Substitutions in a nanobody against a DUF3108 domain-containing protein

The target is a DUF3108 domain-containing protein from Cytophagales.

Target sequence: MKSGILIGTLLLLVSVQVKAQHKNPHPQTIYIPQTVYQGPVIDYKYHDGVMRLRDGTELKGRFKYNGRKTFIYRAGAQTARQKFGFSSIRRLALAGSDTLVTARTDSTVFVRMGTRLYRELASGPTMVMDQTYTVDEDRGKIGSKIYVLDDAGKFHRFNSLEKLNRWFYTYREQVGQKATDVFLNKTEIAKAIAQLNRQ

Starting nanobody, numbered sequentially along the chain: QVQLVESGGGVVQPGRSLRLSCAASGFTSDSGRIGWYRQAPGKQRELVASIYLDYDNLYYADSVKGRFTISRDNSKNTMYLQMNSLKPEDTAVYYCAKRDASRKRGSYSVWGQGTQVTVSS

Modelled complex:
């Protein structure tokens, strides 16, 4: 099954931070997404960036999501367009600049895992990623999925922050860090894991 | 049963290069993480570079980015670590390891015995 989380579909499933701290959000039928940045690639427009292909080739220029798991690349205004499928992409960094300062946190980085692209939230021995998607196969819900690729190579998928927090509590103890009961949001967990990766 | 054997270590002067090899024997799979770790005297073992085989995803520690390159021989069960512009702080025992969390085989880690790399004047 190609569940096709289309990048255009992700524009409709942007998660929003409603409140600073949610210990235990009340059960509700639907969280309605608000304007949360989803990355410019979803708007079907060209964005400056850098793509690294699986063969090691690095392309600097402008990139547009073209649908059907493909991107269009142009090196400049007069160059021919080239099409790249997800299967040939290793990493795609998109920013408002065409310099490699896209290592800054305001850039959007996508990495390929299998046949899909994931937005990278933390890199290193343990990786944290997410995907935002529209309501299509899911039971009318709008949201995002969070993924962790741990240092042993296990790929974890989390449909809720509660499940991610339970996993992260255990993970901290496994790596010798004292775990706490503090509920953390996605950004806080990604930052914590990035810090642990640097140690 | 999988076994990993490192080779290619040695003593070199700063600025020189070495290429480490990690030969796998026994049954191996195209899943999991294979990579290079190092342990300097008195320090904890650290991950240097790795490949997630399922996803063709590469990782490099910040201390070696731009200097080290991990690669795999497509025709063999052999992984390489090309180490350029070596520095004294790269001195360590280098281990290759394969870690797999496949549901069919369960979680496992296989480590080589290590190869010494010494960078000194």
């Amino acid at each position: 099954m190609k569940s096709g989380i289309l990048i255009g579909t992700l524009l409709l499933l942007v998660s929003v931070q409603v409140k600073a701290q949610h210990k235990n959000p009340h059960p509700q039928t639907i969280y309605i997404p608000q304007t949360v940045y989803q990355g410019p690639v979803i708007d079907y427009k060209y964005h400056d960036g850098v793509m690294r292909l699986r063969d090691g080739t690095e392309l600097k220029g402008r990139f547009k999501y073209n649908g059907r798991k493909t991107f269009i690349y142009r090196a400049g205004a007069q160059t021919a367009r080239q099409k790249f499928g997800f299967s040939s992409i290793r990493r795609l960094a998109l920013a408002g600049s065409d310099t490699l300062v896209t290592a800054r946190t305001d850039s959007t980085v996508f990495v390929r895992m299998g046949t899909r692209l994931y937005r990278e939230l933390a890199s290193g021995p343990t990786m944290v990623m997410d995907q935002t998607y529209t309501v299509d196969e899911d039971r009318g819900k709008i949201g995002s999925k969070i993924y962790v690729l741990d240092d042993a190579g296990k790929f974890h998928r989390f449909n809720s922050l509660e499940k991610l927090n339970r996993w992260f509590y255990t993970y901290r103890e496994q790596v010798g860090q004292k775990a706490t009961d503090v509920f953390l949001n996605k950004t806080e967990i990604a930052k914590a894991i990035a810090q642990l990766n640097r140690q | 049963q999988v076994q990993l054997v490192e080779s290619g270590g040695g003593v070199v002067q700063p600025g020189r290069s070495l290429r480490l090899s990690c030969a796998a024997s026994g049954f191996t799979s195209d899943s999991g993480r294979i990579g290079w770790y190092r342990q300097a005297p008195g320090k904890q073992r650290e991950l240097v570079a790795s490949i997630y085989l399922d996803y063709d995803n590469l990782y490099y520690a910040d201390s070696v980015k731009g200097r080290f390159t991990i690669s795999r021989d497509n025709s063999k069960n052999t992984m390489y670590l090309q180490m350029n512009s070596l520095k004294p702080e790269d001195t360590a025992v280098y281990y290759c390891a394969k870690r797999d969390a496949s549901r069919k085989r369960g979680s496992y880690s296989v480590w080589g015995q290590g190869t010494q790399v010494t960078v000194s004047s």

All structures and outcomes here are predicted by a model rather than measured, and real binding may differ.

1. The first variant changes N to V at position 57, in the binder's CDR2, where the asparagine lies against target M113 and M127. The result is a large predicted gain, and this variant becomes the parent. V57 rests on target V111 and M127. Hydrogen bonds to the target backbone also rearrange: binder Y52 gains one to G124 and loses one to D150, while binder R33 loses one to P125. A compact nonpolar side chain probably suits this greasy patch better than an amide, which is costly to take out of water.

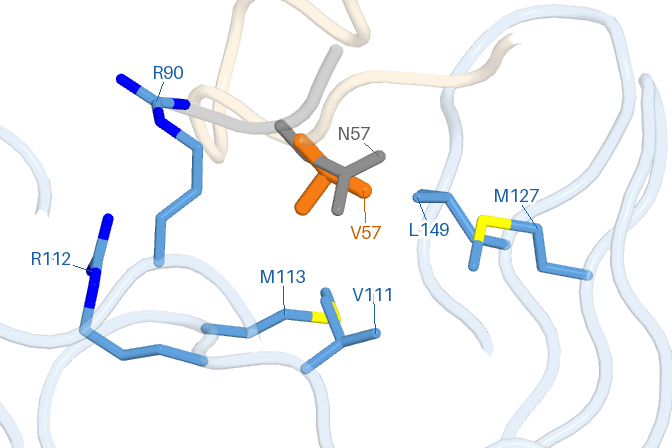
N to V at position 57, with the old side chain in gray, the new one in orange, and target residues including V111, M113 and M127 in blue. In every panel, a dashed line is a polar contact in that particular model; a bond that most other predictions lack is treated as absent in the text.

2. In CDR3, the substitution D to G at position 100 removes a side chain that only grazes target A152. Computed binding goes down. The glycine is just as marginal to the interface, so the contacts do not explain the loss; a more flexible loop or the missing charge may be responsible.

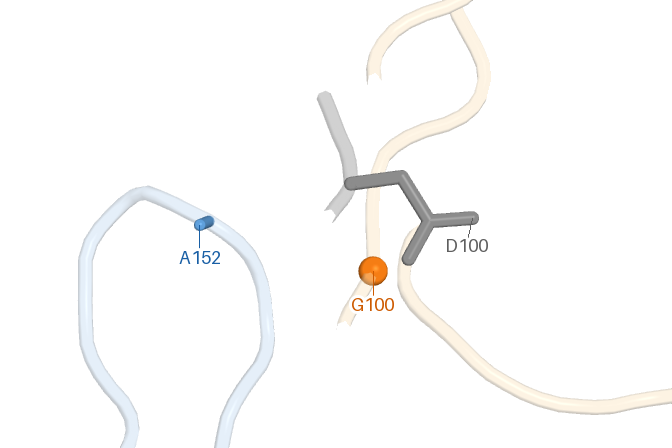
D to G at position 100, beside target A152.

3. Binder G32, in CDR1, is just within reach of target A152 and G153. With G to K at position 32, the design ranks worse than the parent. The lysine does settle against both residues, but the added contact apparently fails to cover some cost, perhaps that of partly burying a charge or of losing a backbone shape that glycine allows.

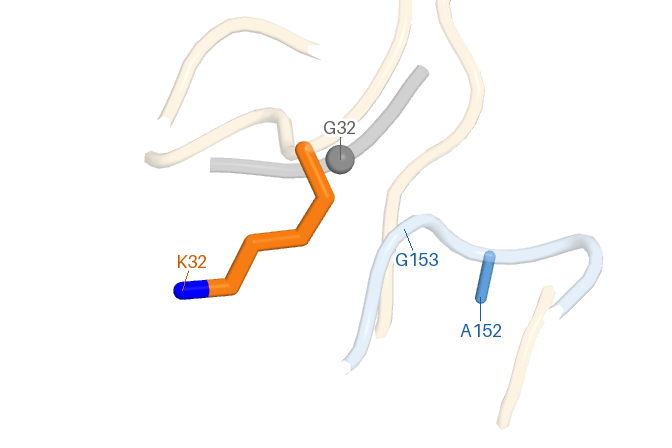
G to K at position 32, with target A152 and G153.

4. The substitution R to E at position 33 reverses a charge in CDR1. The arginine leans on target P125 and D151 and hydrogen-bonds to the backbone of D151. A large predicted loss follows, and the model cannot place the binder with confidence, so there are no new contacts to trust. A glutamate side chain cannot donate that hydrogen bond, and it would plausibly be repelled by D151.

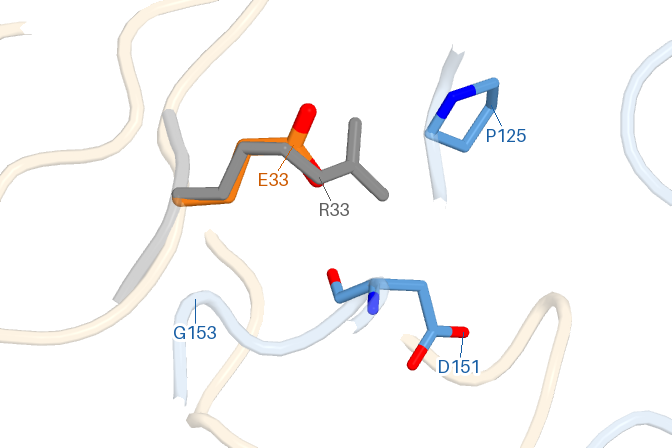
R to E at position 33, laid onto the parent's pose, with target P125, D151 and G153.

5. The ring of binder Y55, in CDR2, sits against target M113, L149 and F155, and this variant changes Y to N at position 55. It ranks far worse, with no reliable bound arrangement. Those target side chains are all hydrophobic, and a short polar amide is probably a poor replacement for the broad ring that covers them.

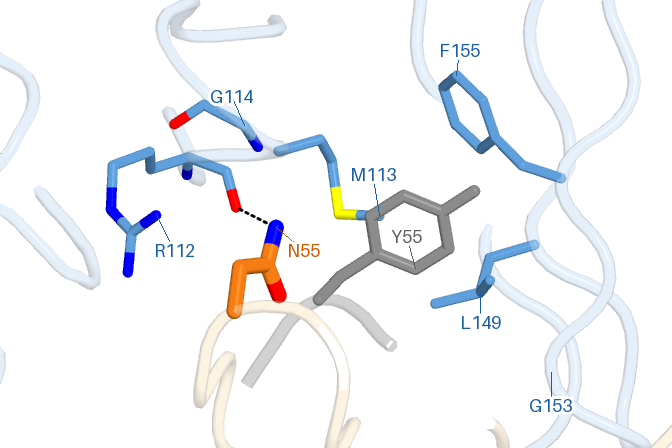
Y to N at position 55, near target M113, L149 and F155.

6. At the same site, Y to I at position 55 offers target M113, L149 and F155 an aliphatic side chain in place of the ring. Computed binding goes down sharply, and the binder's placement is again uncertain. Taken with the asparagine result, this suggests that hydrophobicity alone is insufficient and that the reach or flat shape of tyrosine matters.

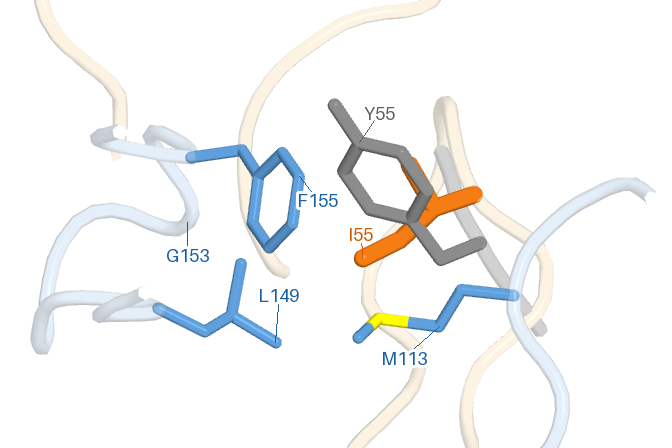
Y to I at position 55, with target M113, L149, G153 and F155.

7. The substitution S to A at position 107 takes the hydroxyl off a CDR3 residue that only brushes target A152. This gives a predicted gain, and the variant becomes the parent, carrying both V57 and A107. The alanine has the same faint contact with A152, so the interface offers no clear explanation. An effect on the loop's own conformation is one possibility.

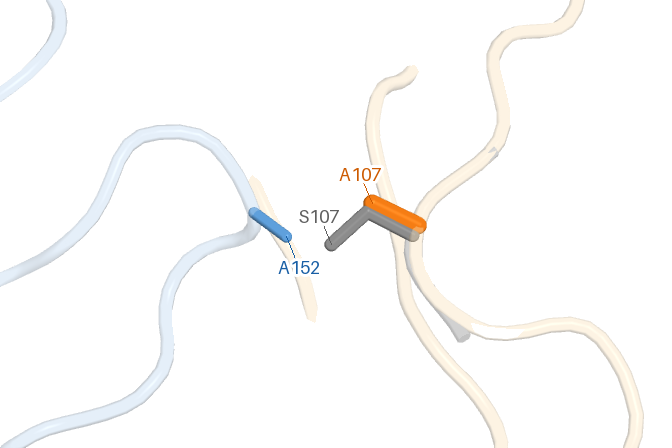
S to A at position 107, beside target A152.

8. Binder Y59, in CDR2, lies along a target loop at S123 and G124. Changing Y to S at position 59 keeps a hydroxyl but removes the ring. The predicted loss is large, and no dependable complex emerges. Serine is probably too short to reach the loop, whereas an aromatic ring can lie over the backbone that a glycine leaves exposed.

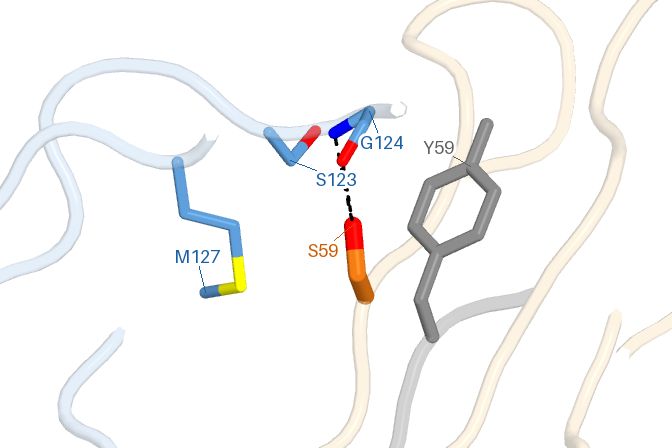
Y to S at position 59, with target S123, G124 and M127.

9. Next comes V to T at position 57, which exchanges a methyl group for a hydroxyl with little change in shape. In the current parent, the valine contacts target V111, M113 and M127. The variant ranks far worse. T57 holds on to M113 alone, and because the two side chains are so close in size, the likely cause is a polar group in a nonpolar patch.

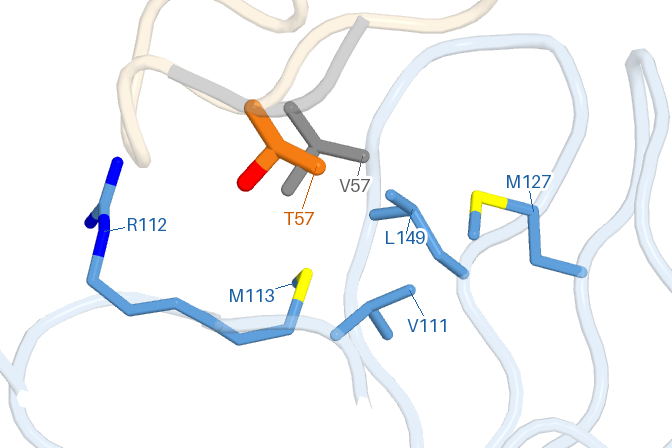
V to T at position 57, among target V111, M113 and M127.

10. The substitution Y to L at position 52 alters a CDR2 residue that hydrogen-bonds to the backbone of target G124 and P125 and presses against M127, L149 and G153. Computed binding goes down steeply. Leucine retains L149 and G153 but gives up M127 and the hydrogen bonds, and the binder moves on the target. In the new position, binder R33 hydrogen-bonds to the backbone of target P125, binder Y59 touches that proline, and binder R105 forms a salt bridge with target D151. Meanwhile, binder V57 and Y59 lose target V111 and S123, respectively. The tyrosine seems to hold CDR2 in register, and the new contacts do not make up for it.

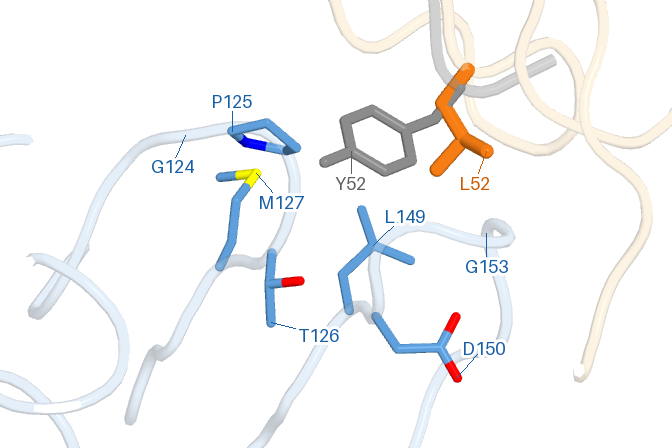
Y to L at position 52, with target residues including G124, P125, M127 and L149.

11. Binder D56, in CDR2, forms salt bridges with target R54, R90 and R112, and its backbone hydrogen-bonds to R90. The substitution D to I at position 56 brings a large predicted loss, leaving the model unsure where the binder sits. A hydrocarbon side chain offers these clustered arginines no countercharge, which probably accounts for the result.

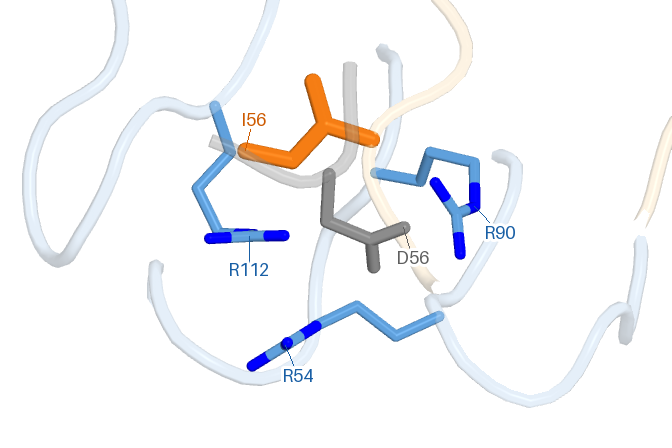
D to I at position 56, laid onto the parent's pose, with target R54, R90 and R112.

12. Changing D to E at position 100 lengthens the acidic CDR3 side chain that skims target A152. The ranking is essentially unchanged, and the parent keeps D100. Glutamate makes the same slight contact. Since glycine ranks worse here and glutamate is tolerated, the position may benefit from a negative charge or simply from a backbone less flexible than glycine's.

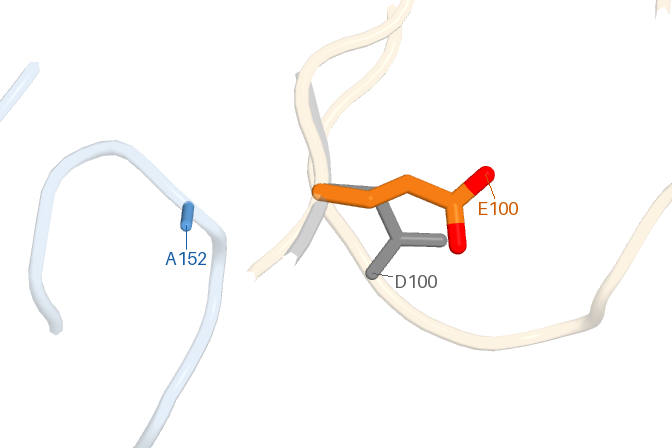
D to E at position 100, next to target A152.

13. With Y to Q at position 59, a flexible polar side chain replaces the ring that rests on target S123 and G124. The variant ranks worse. Glutamine keeps both contacts, adds target M127 and hydrogen-bonds to the backbone of G124, so the contacts alone would not predict a loss. Its reach may explain why it does less harm than serine, while the rigid tyrosine ring probably still fits the loop better.

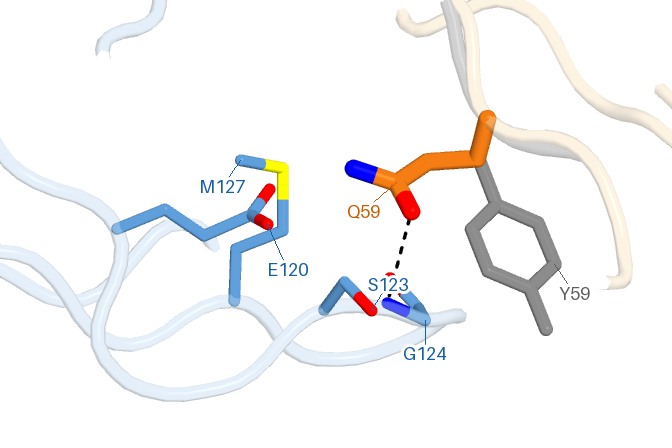
Y to Q at position 59, with target E120, S123, G124 and M127.

14. The substitution V to F at position 57 puts a bigger hydrophobe where valine meets target V111, M113 and M127. The outcome is a large predicted loss. Phenylalanine touches the same residues and also reaches target L149, but binder Y52 loses its contact with M127 and its hydrogen bond to the G124 backbone. Binder R33 gains a contact with target D151 and a hydrogen bond to the P125 backbone. The ring probably crowds Y52, which would mean that position 57 needs to be compact as well as nonpolar.

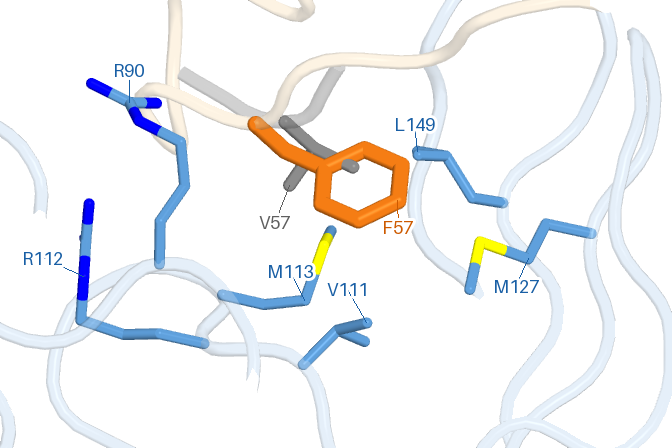
V to F at position 57, among target V111, M113, M127 and L149.

15. In this parent, binder R33 lies against target P125 and hydrogen-bonds to the backbone of D151. Changing R to F at position 33 sends computed binding far down, and the model finds no convincing way to dock the variant. A ring could in principle stack on proline, but the losses with both phenylalanine and glutamate suggest that arginine's hydrogen bonding or positive charge is what counts.

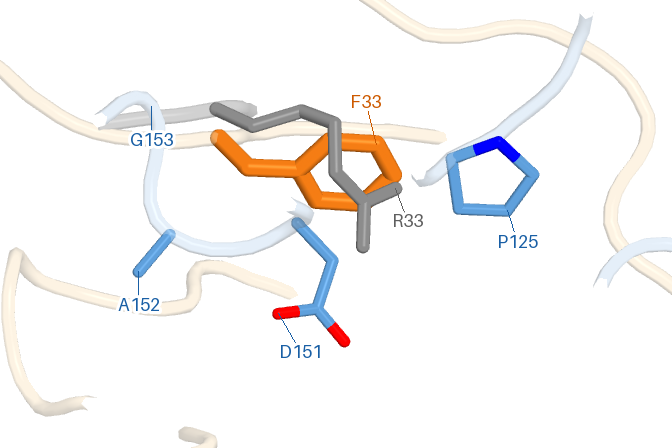
R to F at position 33, with target P125, D151, A152 and G153.

16. The substitution D to R at position 56 reverses the charge of the residue that pairs with target R54, R90 and R112. This variant ranks far worse and has no trustworthy bound structure. Losing the salt bridges may be enough to explain that, as it may with isoleucine, and repulsion from the target's arginines would add to the cost.

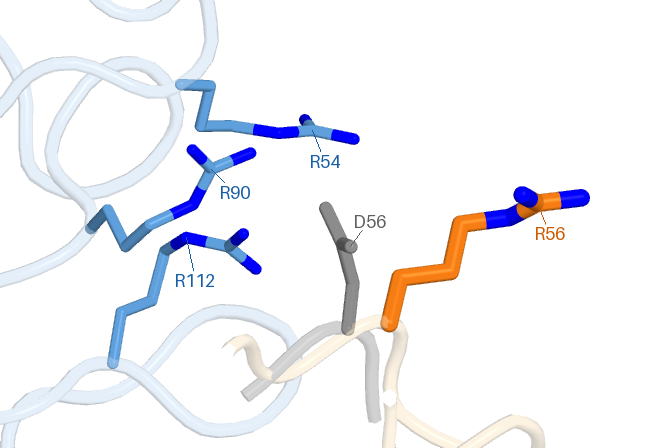
D to R at position 56, facing target R54, R90 and R112.

17. With D to Y at position 56, a neutral aromatic residue takes the place of the carboxylate bridging target R54, R90 and R112. Computed binding goes down by a wide margin. The tyrosine lies against R90, but the salt bridges and the backbone hydrogen bond are gone, and binder Y55 loses touch with target L149. Aliphatic, basic and aromatic replacements all fare badly here, which points to the negative charge as the important feature.

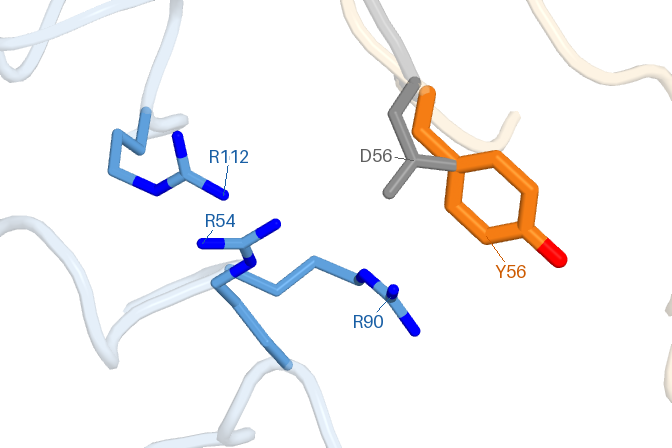
D to Y at position 56, with target R54, R90 and R112.

The best design overall is variant 7, which carries N to V at position 57 and S to A at position 107. It ranks far better than the starting nanobody, and its interface is predicted with moderate confidence.

Final sequence: QVQLVESGGGVVQPGRSLRLSCAASGFTSDSGRIGWYRQAPGKQRELVASIYLDYDVLYYADSVKGRFTISRDNSKNTMYLQMNSLKPEDTAVYYCAKRDASRKRGAYSVWGQGTQVTVSS

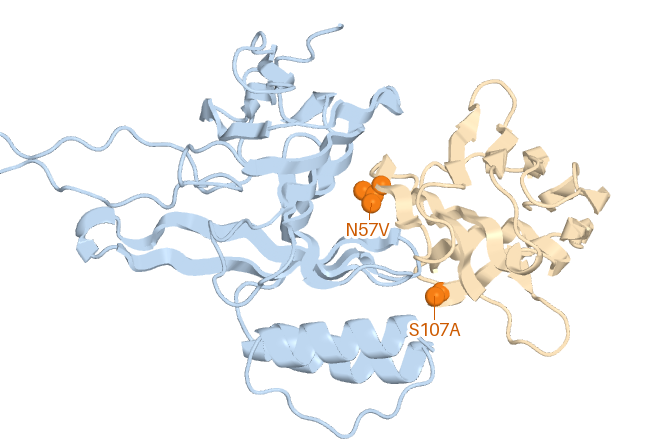
The whole final complex, with the target in pale blue, the binder in pale orange, and the side chains that differ from the start, V57 and A107, as orange spheres.

The predictions favor a binder whose CDR2 carries most of the interface. At position 56 they favor aspartate, facing target R54, R90 and R112. At position 57 they favor a compact nonpolar residue against target V111, M113 and M127, with valine well ahead of asparagine, threonine and phenylalanine. Tyrosine is preferred at position 52, where it bonds to the backbone of target G124 and P125, at 55, where it covers M113, L149 and F155, and at 59, where it lies along S123 and G124.

Outside CDR2, the model favors binder R33 beside target P125 and D151. Near target A152, it prefers glycine to lysine at binder position 32, an acidic residue to glycine at 100, and alanine to serine at 107, although the contacts do not show why. The substitutions to avoid are those that remove or reverse the charge at 33 or 56, replace the tyrosine rings with smaller side chains, or add polarity or bulk at 57. Extra contact is not enough by itself, since binder K32, F57 and Q59 each touch more of the target and each lowers computed binding.